Student: The target is dihydromonapterin reductase from Gammaproteobacteria, possibly just one domain: MLNHALESLLRGHGHAASDIIHITDYVVERGSDKHIAYAASKAALDNMSRSFARKLAPEIKVNAIAPSLILFNEGDDAEYRKQALDKSLMKIAPGEKEISDLIEYLFSSRYVTGRSFAVDGGRHLR

The starting binder is a nanobody: QVQLVESGGGSVQAGGSLRLSCAASGTTSSDFQMGWFRQAPGKEREGVAALASRFHLRYYADSVKGRFTVSLDNAKNTVYLQMNSLKPEDTALYYCAAIHGEILVFDLSHFYDYWGQGTQVTVSA

Folding the sequences together gives this model.
């Protein structure tokens, strides 16, 4: 998706939104013993985010957000919920606003590009 | 197959209101970033509003901020654009567009994979 054709279109236009945000995963930093291929694909996306930040600056900022547990599904039972919360330092499922507030900051920033922002309640340290 | 169908266009006097609808089929609108674009005669297509419902994120072009509101009805799989305080400058063909995936963009029309056929909005002085 983000390749030479896209680069040509964005730079040639002189307009466009100033931001692209990739949604990765906290496992990029921590790794995963159960979902190795998934973790690898998210690591690739994380690296691409930095590469495109270099390539598209200064017209387009490119950042990544690496979430962990944000919100439970309706079907998640009490035992799953307890086990999942225990895996992070903050021990909550913060809800989608935690992500949306960060996205709003990134879109409003004039200076932040090429960064990955983990929103994982410290899980990467456990 | 994802399909987007706009409706709700029409003619209105300046200061009036219209509500555009974009009905999605073939998938759920909650898995997509939805965008509204418009194109006036002789001008380039421009972004109007975007909605990423997974993150409760809404974006608006500066020219419509405070006047237009984008929203989603999950039950009807339909995205709305409420347009208030309309001006003659808002006259355009309005398109609904969608992109599936984990990339958030605004006003980058070439990123959007799915497009409706458009609905005309005409605002007379």
């Amino acid at each position: 998706m983000l390749n030479h054709a896209l680069e040509s279109l964005l730079r040639g236009h002189g307009h466009a939104a100033s931001d692209i945000i990739h949604i990765t995963d906290y496992v990029v930093e921590r790794g995963s013993d159960k979902h190795i291929a998934y973790a690898a694909s998210k690591a690739a996306l994380d690296n691409m985010s930095r590469s495109f930040a270099r390539k598209l600056a200064p017209e387009i900022k490119v950042n990544a957000i690496a979430p962990s547990l944000i919100l439970f599904n309706e079907g998640d039972d009490a035992e799953y919920r307890k086990q999942a919360l225990d895996k992070s330092l903050m021990k909550i499922a913060p809800g989608e606003k935690e992500i949306s507030d960060l996205i709003e900051y990134l879109f409003s920033s004039r200076y932040v590009t090429g960064r990955s922002f983990a929103v994982d309640g410290g899980r990467h340290l456990r | 197959q994802v399909q987007l169908v706009e409706s709700g266009g029409g003619s209105v006097q300046a200061g009036g209101s219209l509500r555009l609808s974009c009905a999605a089929s073939g998938t759920t609108s909650s898995d997509f970033q939805m965008g509204w674009f418009r194109q006036a005669p002789g001008k380039e297509r421009e972004g109007v509003a975007a909605l990423a419902s997974r993150f409760h994120l809404r974006y608006y072009a500066d020219s419509v901020k405070g006047r237009f509101t984008v929203s989603l009805d999950n039950a009807k799989n339909t995205v709305y654009l409420q347009m208030n305080s309309l001006k003659p400058e808002d006259t355009a063909l309005y398109y609904c567009a969608a992109i599936h995936g984990e990339i958030l963009v605004f006003d980058l029309s070439h990123f959007y994979d799915y497009w409706g056929q458009g609905t005309q909005v005409t605002v007379s002085a």

Where is the site?

Tutor: It spans a strand at target residues 18 to 23 and neighboring helices. Numbering is sequential along each chain, not an antibody scheme. Every structure and outcome here is a computed prediction, with no assay behind it. The starting nanobody has no reliable placement.

Student: What happens when binder leucine 57 goes to serine and histidine 110 to glutamate?

Tutor: The pair ranks far higher and is kept. A credible complex appears, with Ser57 in CDR2 against target Ser100 and Ile103, and Glu110 in CDR3 against target Ala5 and Leu9. Neither change can be credited alone.

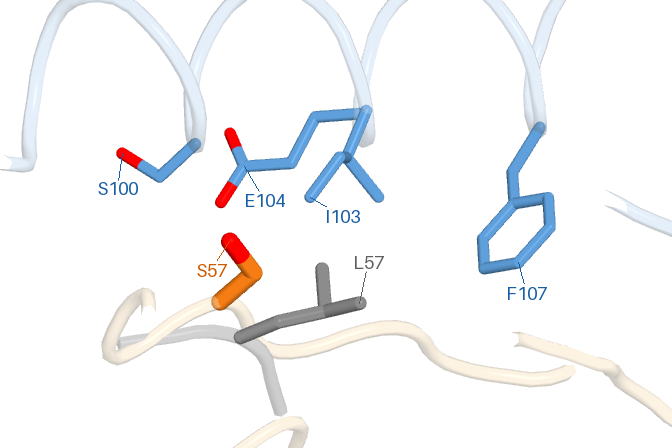
Leucine 57 to serine near target Ser100 and Ile103, with the old side chain gray, the new orange and target residues blue. Throughout, dashed lines are the polar contacts of just the one model drawn; the text goes by what most predictions agree on, which may be fewer bonds.

Student: And histidine 56 to asparagine, glutamate 102 to leucine, aspartate 107 to serine and leucine 108 to phenylalanine?

Tutor: That ranks far lower than the best design so far, with no dependable pose. The original His56 hydrogen-bonds to target Glu96, Glu102 forms a salt bridge with target Lys42, Asp107 grazes target His13 and Ser18, and Leu108 nestles against target Leu9, Ile20 and Ile60. Lost charge or crowding could be responsible.

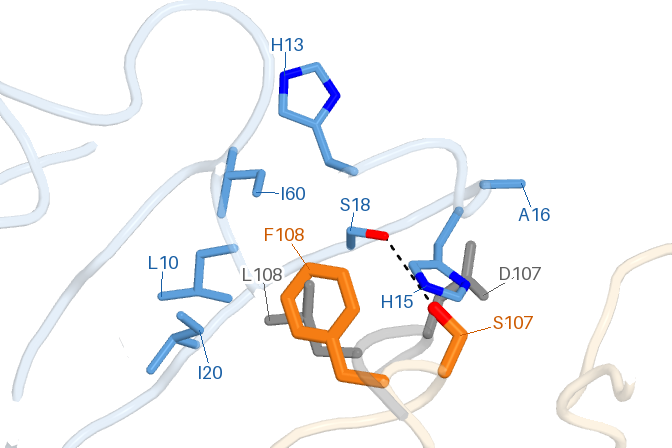
Leucine 108 to phenylalanine and aspartate 107 to serine near target Ser18, Ile20 and Ile60.

Student: Phenylalanine 55 to methionine, with phenylalanine 106 to valine?

Tutor: This is computed to be strongly unfavorable, leaving the placement uncertain. Phe55 in CDR2 covers target Ile23, Ile99 and Ile103, a greasy patch suited to a ring, while Phe106 in CDR3 only brushes target Ser18 and Asp19. Either loss might matter.

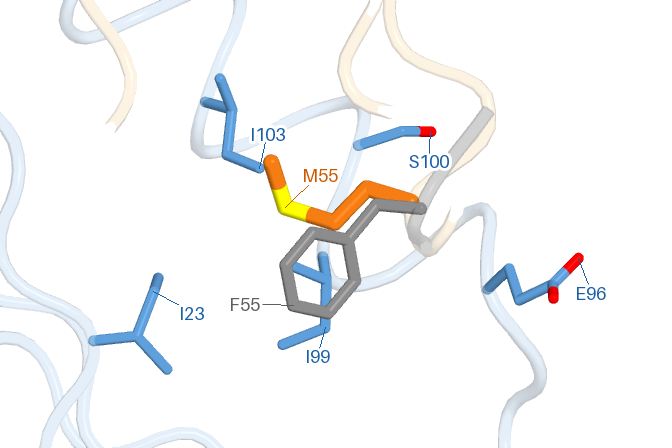
Phenylalanine 55 to methionine near target Ile23, Ile99 and Ile103.

Student: How about isoleucine 103 to threonine in CDR3?

Tutor: It ranks about level and is not kept. Both branched side chains rest on target His22, which apparently tolerates a polar neighbor. Binder Glu110 loses target Ala5.

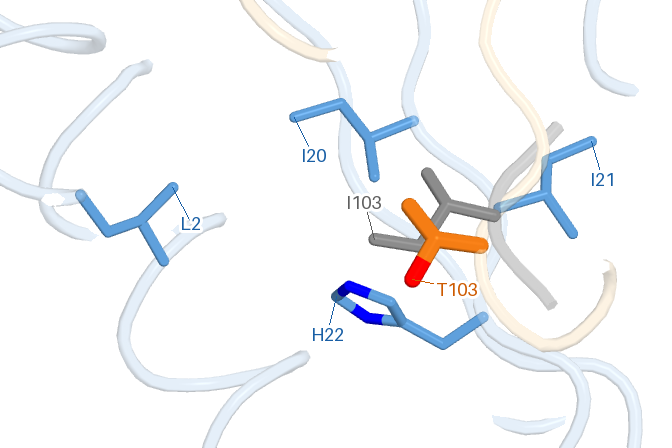
Isoleucine 103 to threonine beside target His22.

Student: Arginine 58 to threonine, glutamate 102 to aspartate and isoleucine 103 to valine?

Tutor: The rank is essentially unchanged, so these are dropped. Thr58 gives up arginine's faint contact with target Glu104. Asp102 preserves the salt bridge to target Lys42 and a backbone hydrogen bond to target Ile23, and Val103 still meets target His22.

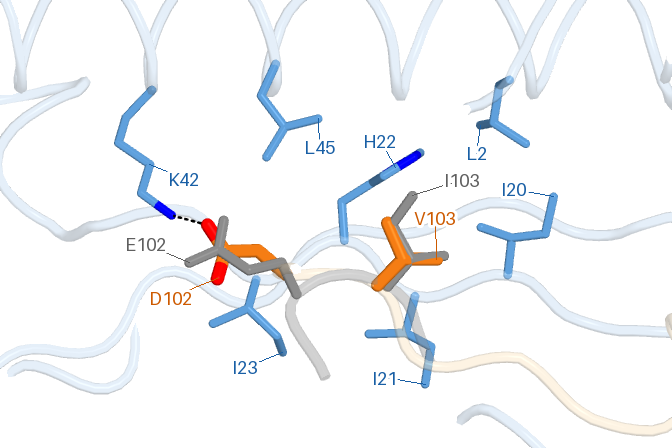
Glutamate 102 to aspartate and isoleucine 103 to valine near target His22, Ile23 and Lys42.

Student: What about phenylalanine 106 to glycine alone?

Tutor: It ranks far lower, and no trustworthy pose remains. The ring's slight contacts with target Ser18 and Asp19 don't explain that. Perhaps glycine makes CDR3 too flexible.

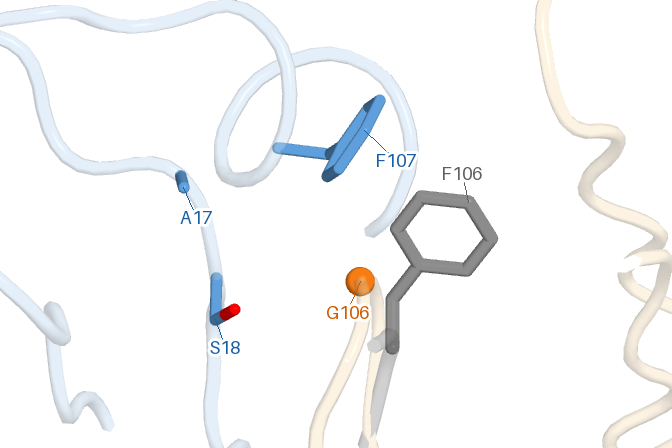
Phenylalanine 106 to glycine near target Ser18 and Phe107.

Student: And histidine 56 to lysine?

Tutor: That is computed to be roughly neutral, so histidine stays. A salt bridge replaces the hydrogen bond to target Glu96, but binder Phe55 and Ser57 lose target Ile103, possibly offsetting any gain.

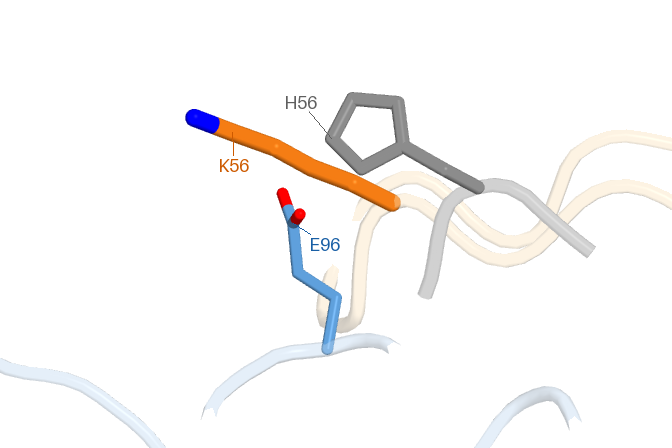
Histidine 56 to lysine beside target Glu96.

Student: Leucine 104 to isoleucine?

Tutor: This ranks higher and carries forward. Both residues hydrogen-bond through the backbone to target Ile21 and lean on target Ile23 and Ile103. Isoleucine favors strand geometry, which may steady this pairing of CDR3 with the target's strand. Binder Asp107 also gains a hydrogen bond to target Ser18.

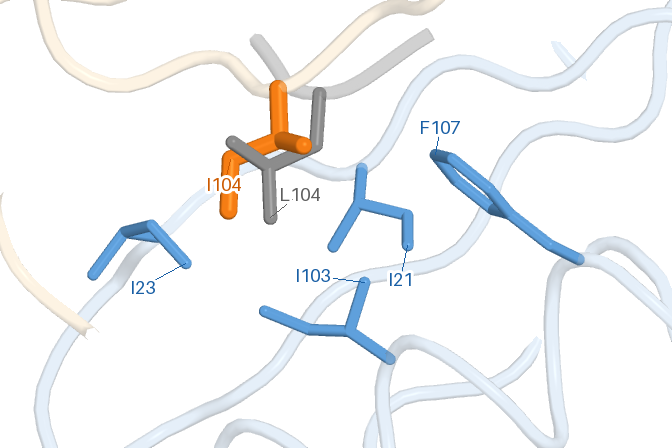
Leucine 104 to isoleucine among target Ile21, Ile23 and Ile103.

Student: What does phenylalanine 55 to tyrosine do?

Tutor: It is computed to be unfavorable. The ring keeps target Ile23 but trades Ile99 for Pro67, and binder Asp107 loses its hydrogen bond. A hydroxyl probably suits this nonpolar patch poorly.

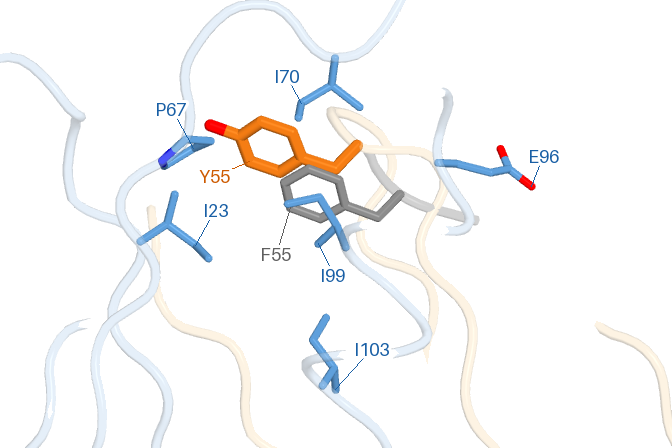
Phenylalanine 55 to tyrosine near target Ile23, Pro67 and Ile99.

Student: Threonine 28 to isoleucine, glutamate 102 to aspartate and phenylalanine 111 to tyrosine?

Tutor: Together they rank higher, becoming the best design so far. Position 28 in CDR1 makes no lasting contact, and Tyr111 lies on target Ile20 as phenylalanine does. The shorter Asp102 keeps its salt bridge and adds packing against target Ile23, but it does that in the earlier neutral round too, so the cause is unclear.

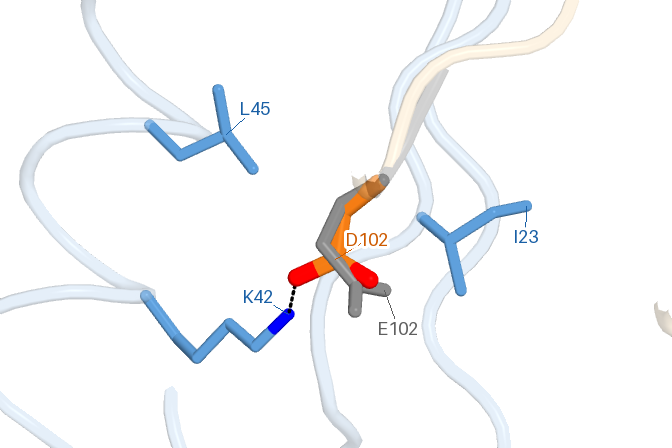
Glutamate 102 to aspartate near target Ile23, Lys42 and Leu45.

Student: Isoleucine 103 to threonine, now with aspartate 107 to asparagine?

Tutor: The pair ranks lower. Thr103 keeps target His22 but loses Ile20, and Asn107's hydrogen bond to target Ser18 now involves backbone. Binder Arg54 also approaches target Lys42, a like charge. Threonine alone is neutral earlier, which tentatively implicates asparagine.

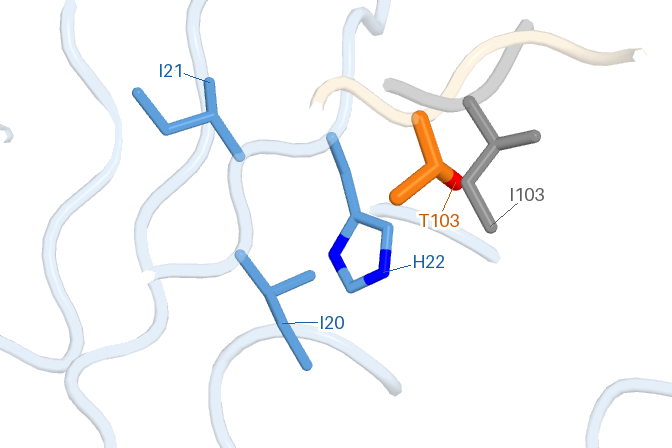
Isoleucine 103 to threonine near target Ile20 and His22.

Student: Aspartate 102 to tryptophan and valine 105 to histidine?

Tutor: These are computed to be very unfavorable, with no convincing pose. Tryptophan cannot replace the salt bridge to target Lys42, and histidine puts a polar ring where valine meets target Ile20. Either could disrupt the strand pairing.

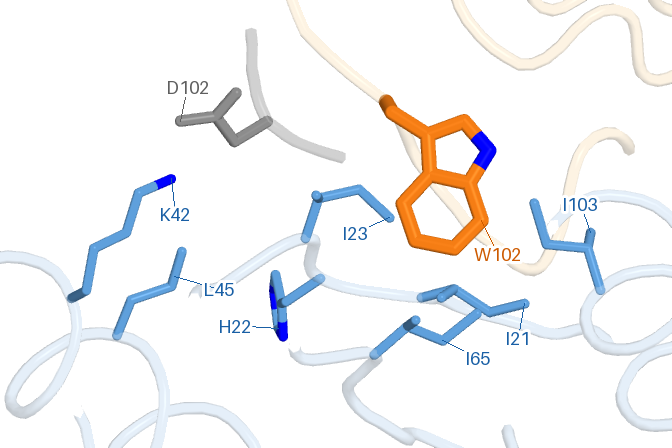
Aspartate 102 to tryptophan near target Ile23, Lys42 and Leu45.

Student: Serine 29 to aspartate, isoleucine 103 to threonine, glutamate 110 to glycine and tyrosine 111 to phenylalanine?

Tutor: This set ranks lower. Position 29 stays off the interface, Thr103 again loses target Ile20, and Phe111 retains it. Gly110 skims target Ala5, where glutamate now has no stable contact. These small differences identify no culprit.

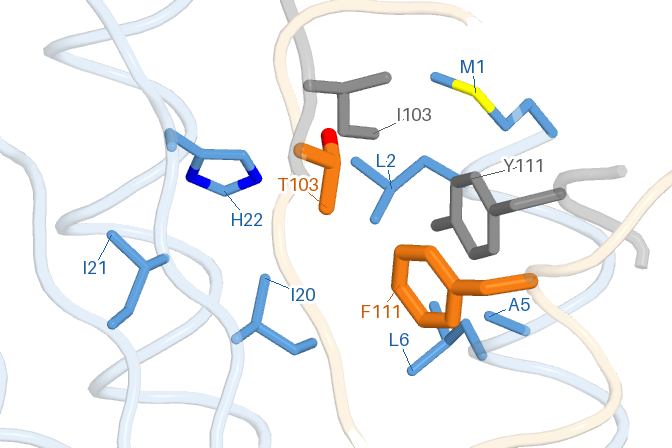
Isoleucine 103 to threonine and tyrosine 111 to phenylalanine near target Ile20 and His22.

Student: And phenylalanine 106 to methionine?

Tutor: Methionine ranks lower. Phe106 now sits against target Phe107, as does its replacement, but binder Asp107 loses its hydrogen bond and Arg54 nears target Lys42. A rigid ring may hold the loop better, consistent with the glycine result.

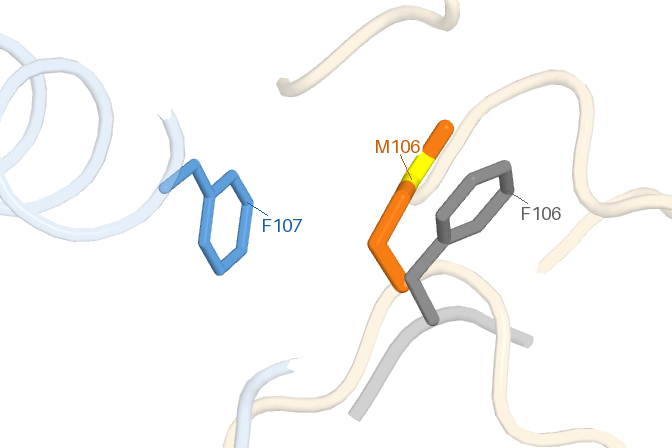
Phenylalanine 106 to methionine beside target Phe107.

Student: Alanine 52 to valine, isoleucine 99 to leucine, histidine 100 to glycine and isoleucine 103 to threonine?

Tutor: The combination is computed to be favorable, and all four carry forward. The first three make no persistent target contact before or after, and Thr103 holds target His22 while releasing Ile20. Elsewhere, binder Phe55 regains target Ile103, and Tyr59 hydrogen-bonds to the backbone of target Ser100. The loops may settle differently.

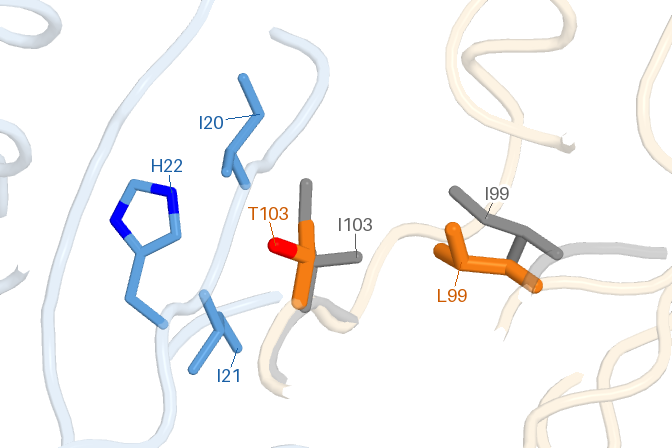
Isoleucine 103 to threonine and isoleucine 99 to leucine, with target Ile20, Ile21 and His22.

Student: What about tyrosine 111 to serine?

Tutor: It ranks far lower. The ring's contact with target Ile20 gives way to a glancing touch on Leu2. The pose shifts, with binder Phe55 losing target Ile103 and binder Asp107 its hydrogen bond. Serine seems too small to cover this hydrophobic spot.

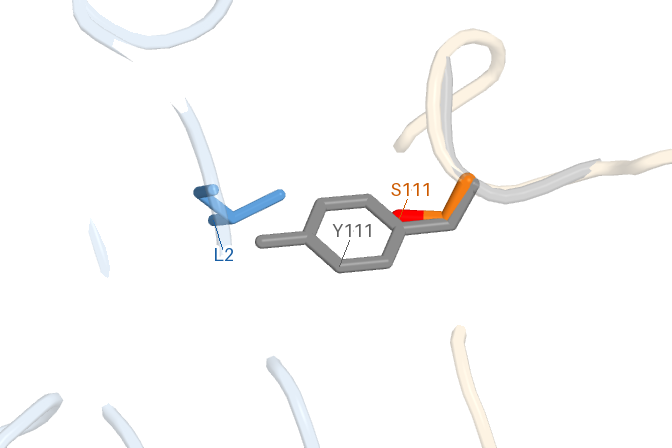
Tyrosine 111 to serine near target Leu2.

Student: Methionine 34 to phenylalanine and tyrosine 59 to arginine?

Tutor: These rank higher and are kept. Position 34 in CDR1 has no regular target contact either way. Arg59 retains target Phe107, whose ring can suit arginine's flat, charged tip, but sheds tyrosine's hydrogen bond and packing on target Ile103 and Glu104. Binder Ile104 gains packing on target Ile21 and Phe107. Which change helps is unresolved.

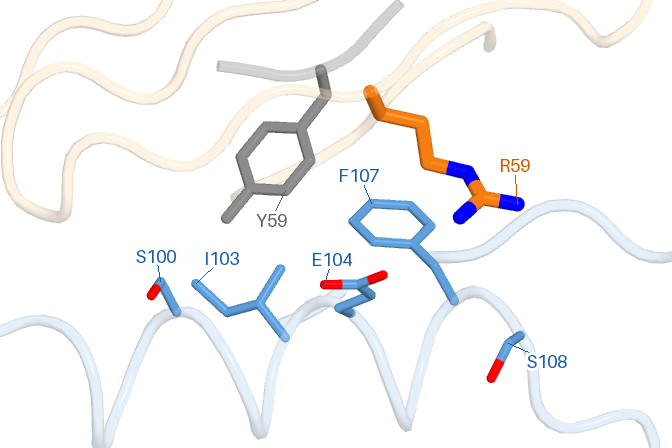
Tyrosine 59 to arginine near target Ser100, Ile103, Glu104 and Phe107.

Student: Which design is best overall?

Tutor: That one, which ranks far above the start and has a confidently predicted interface: QVQLVESGGGSVQAGGSLRLSCAASGTISSDFQFGWFRQAPGKEREGVAALVSRFHSRRYADSVKGRFTVSLDNAKNTVYLQMNSLKPEDTALYYCAALGGDTIVFDLSEYYDYWGQGTQVTVSA

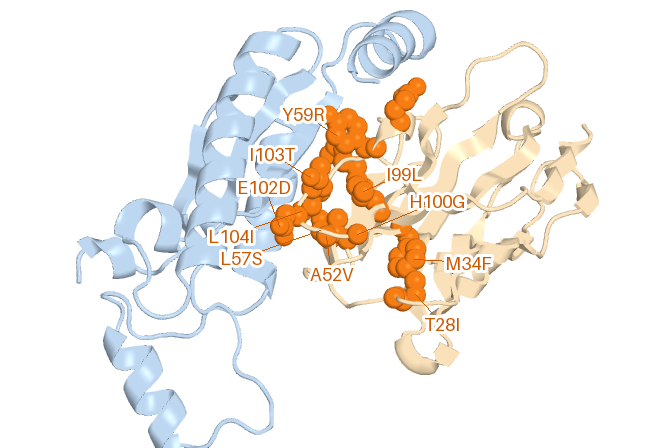
The final complex, target pale blue and binder pale orange, with side chains that differ from the start as orange spheres.

Student: So what does this target want?

Tutor: The predictions favor a CDR3 that pairs with the target's strand, through backbone bonds from binder 102 and 104 to target Ile23 and Ile21. They favor an acid at 102 for target Lys42, isoleucine at 104, and aspartate at 107 for target Ser18. Binder Val105, Leu108 and an aromatic at 111 cover target Ile20, while Phe106 and Arg59 meet target Phe107.

In CDR2, they favor Phe55 on the target's isoleucine patch, Ser57 against the helix, and histidine or lysine at 56 facing target Glu96. Binder 103 tolerates isoleucine, valine or threonine.

Avoid a hydroxyl on the ring at 55 and giving up the rings at 106 or 111. Removing the acid at 102 also looks risky, though it only occurs alongside other changes.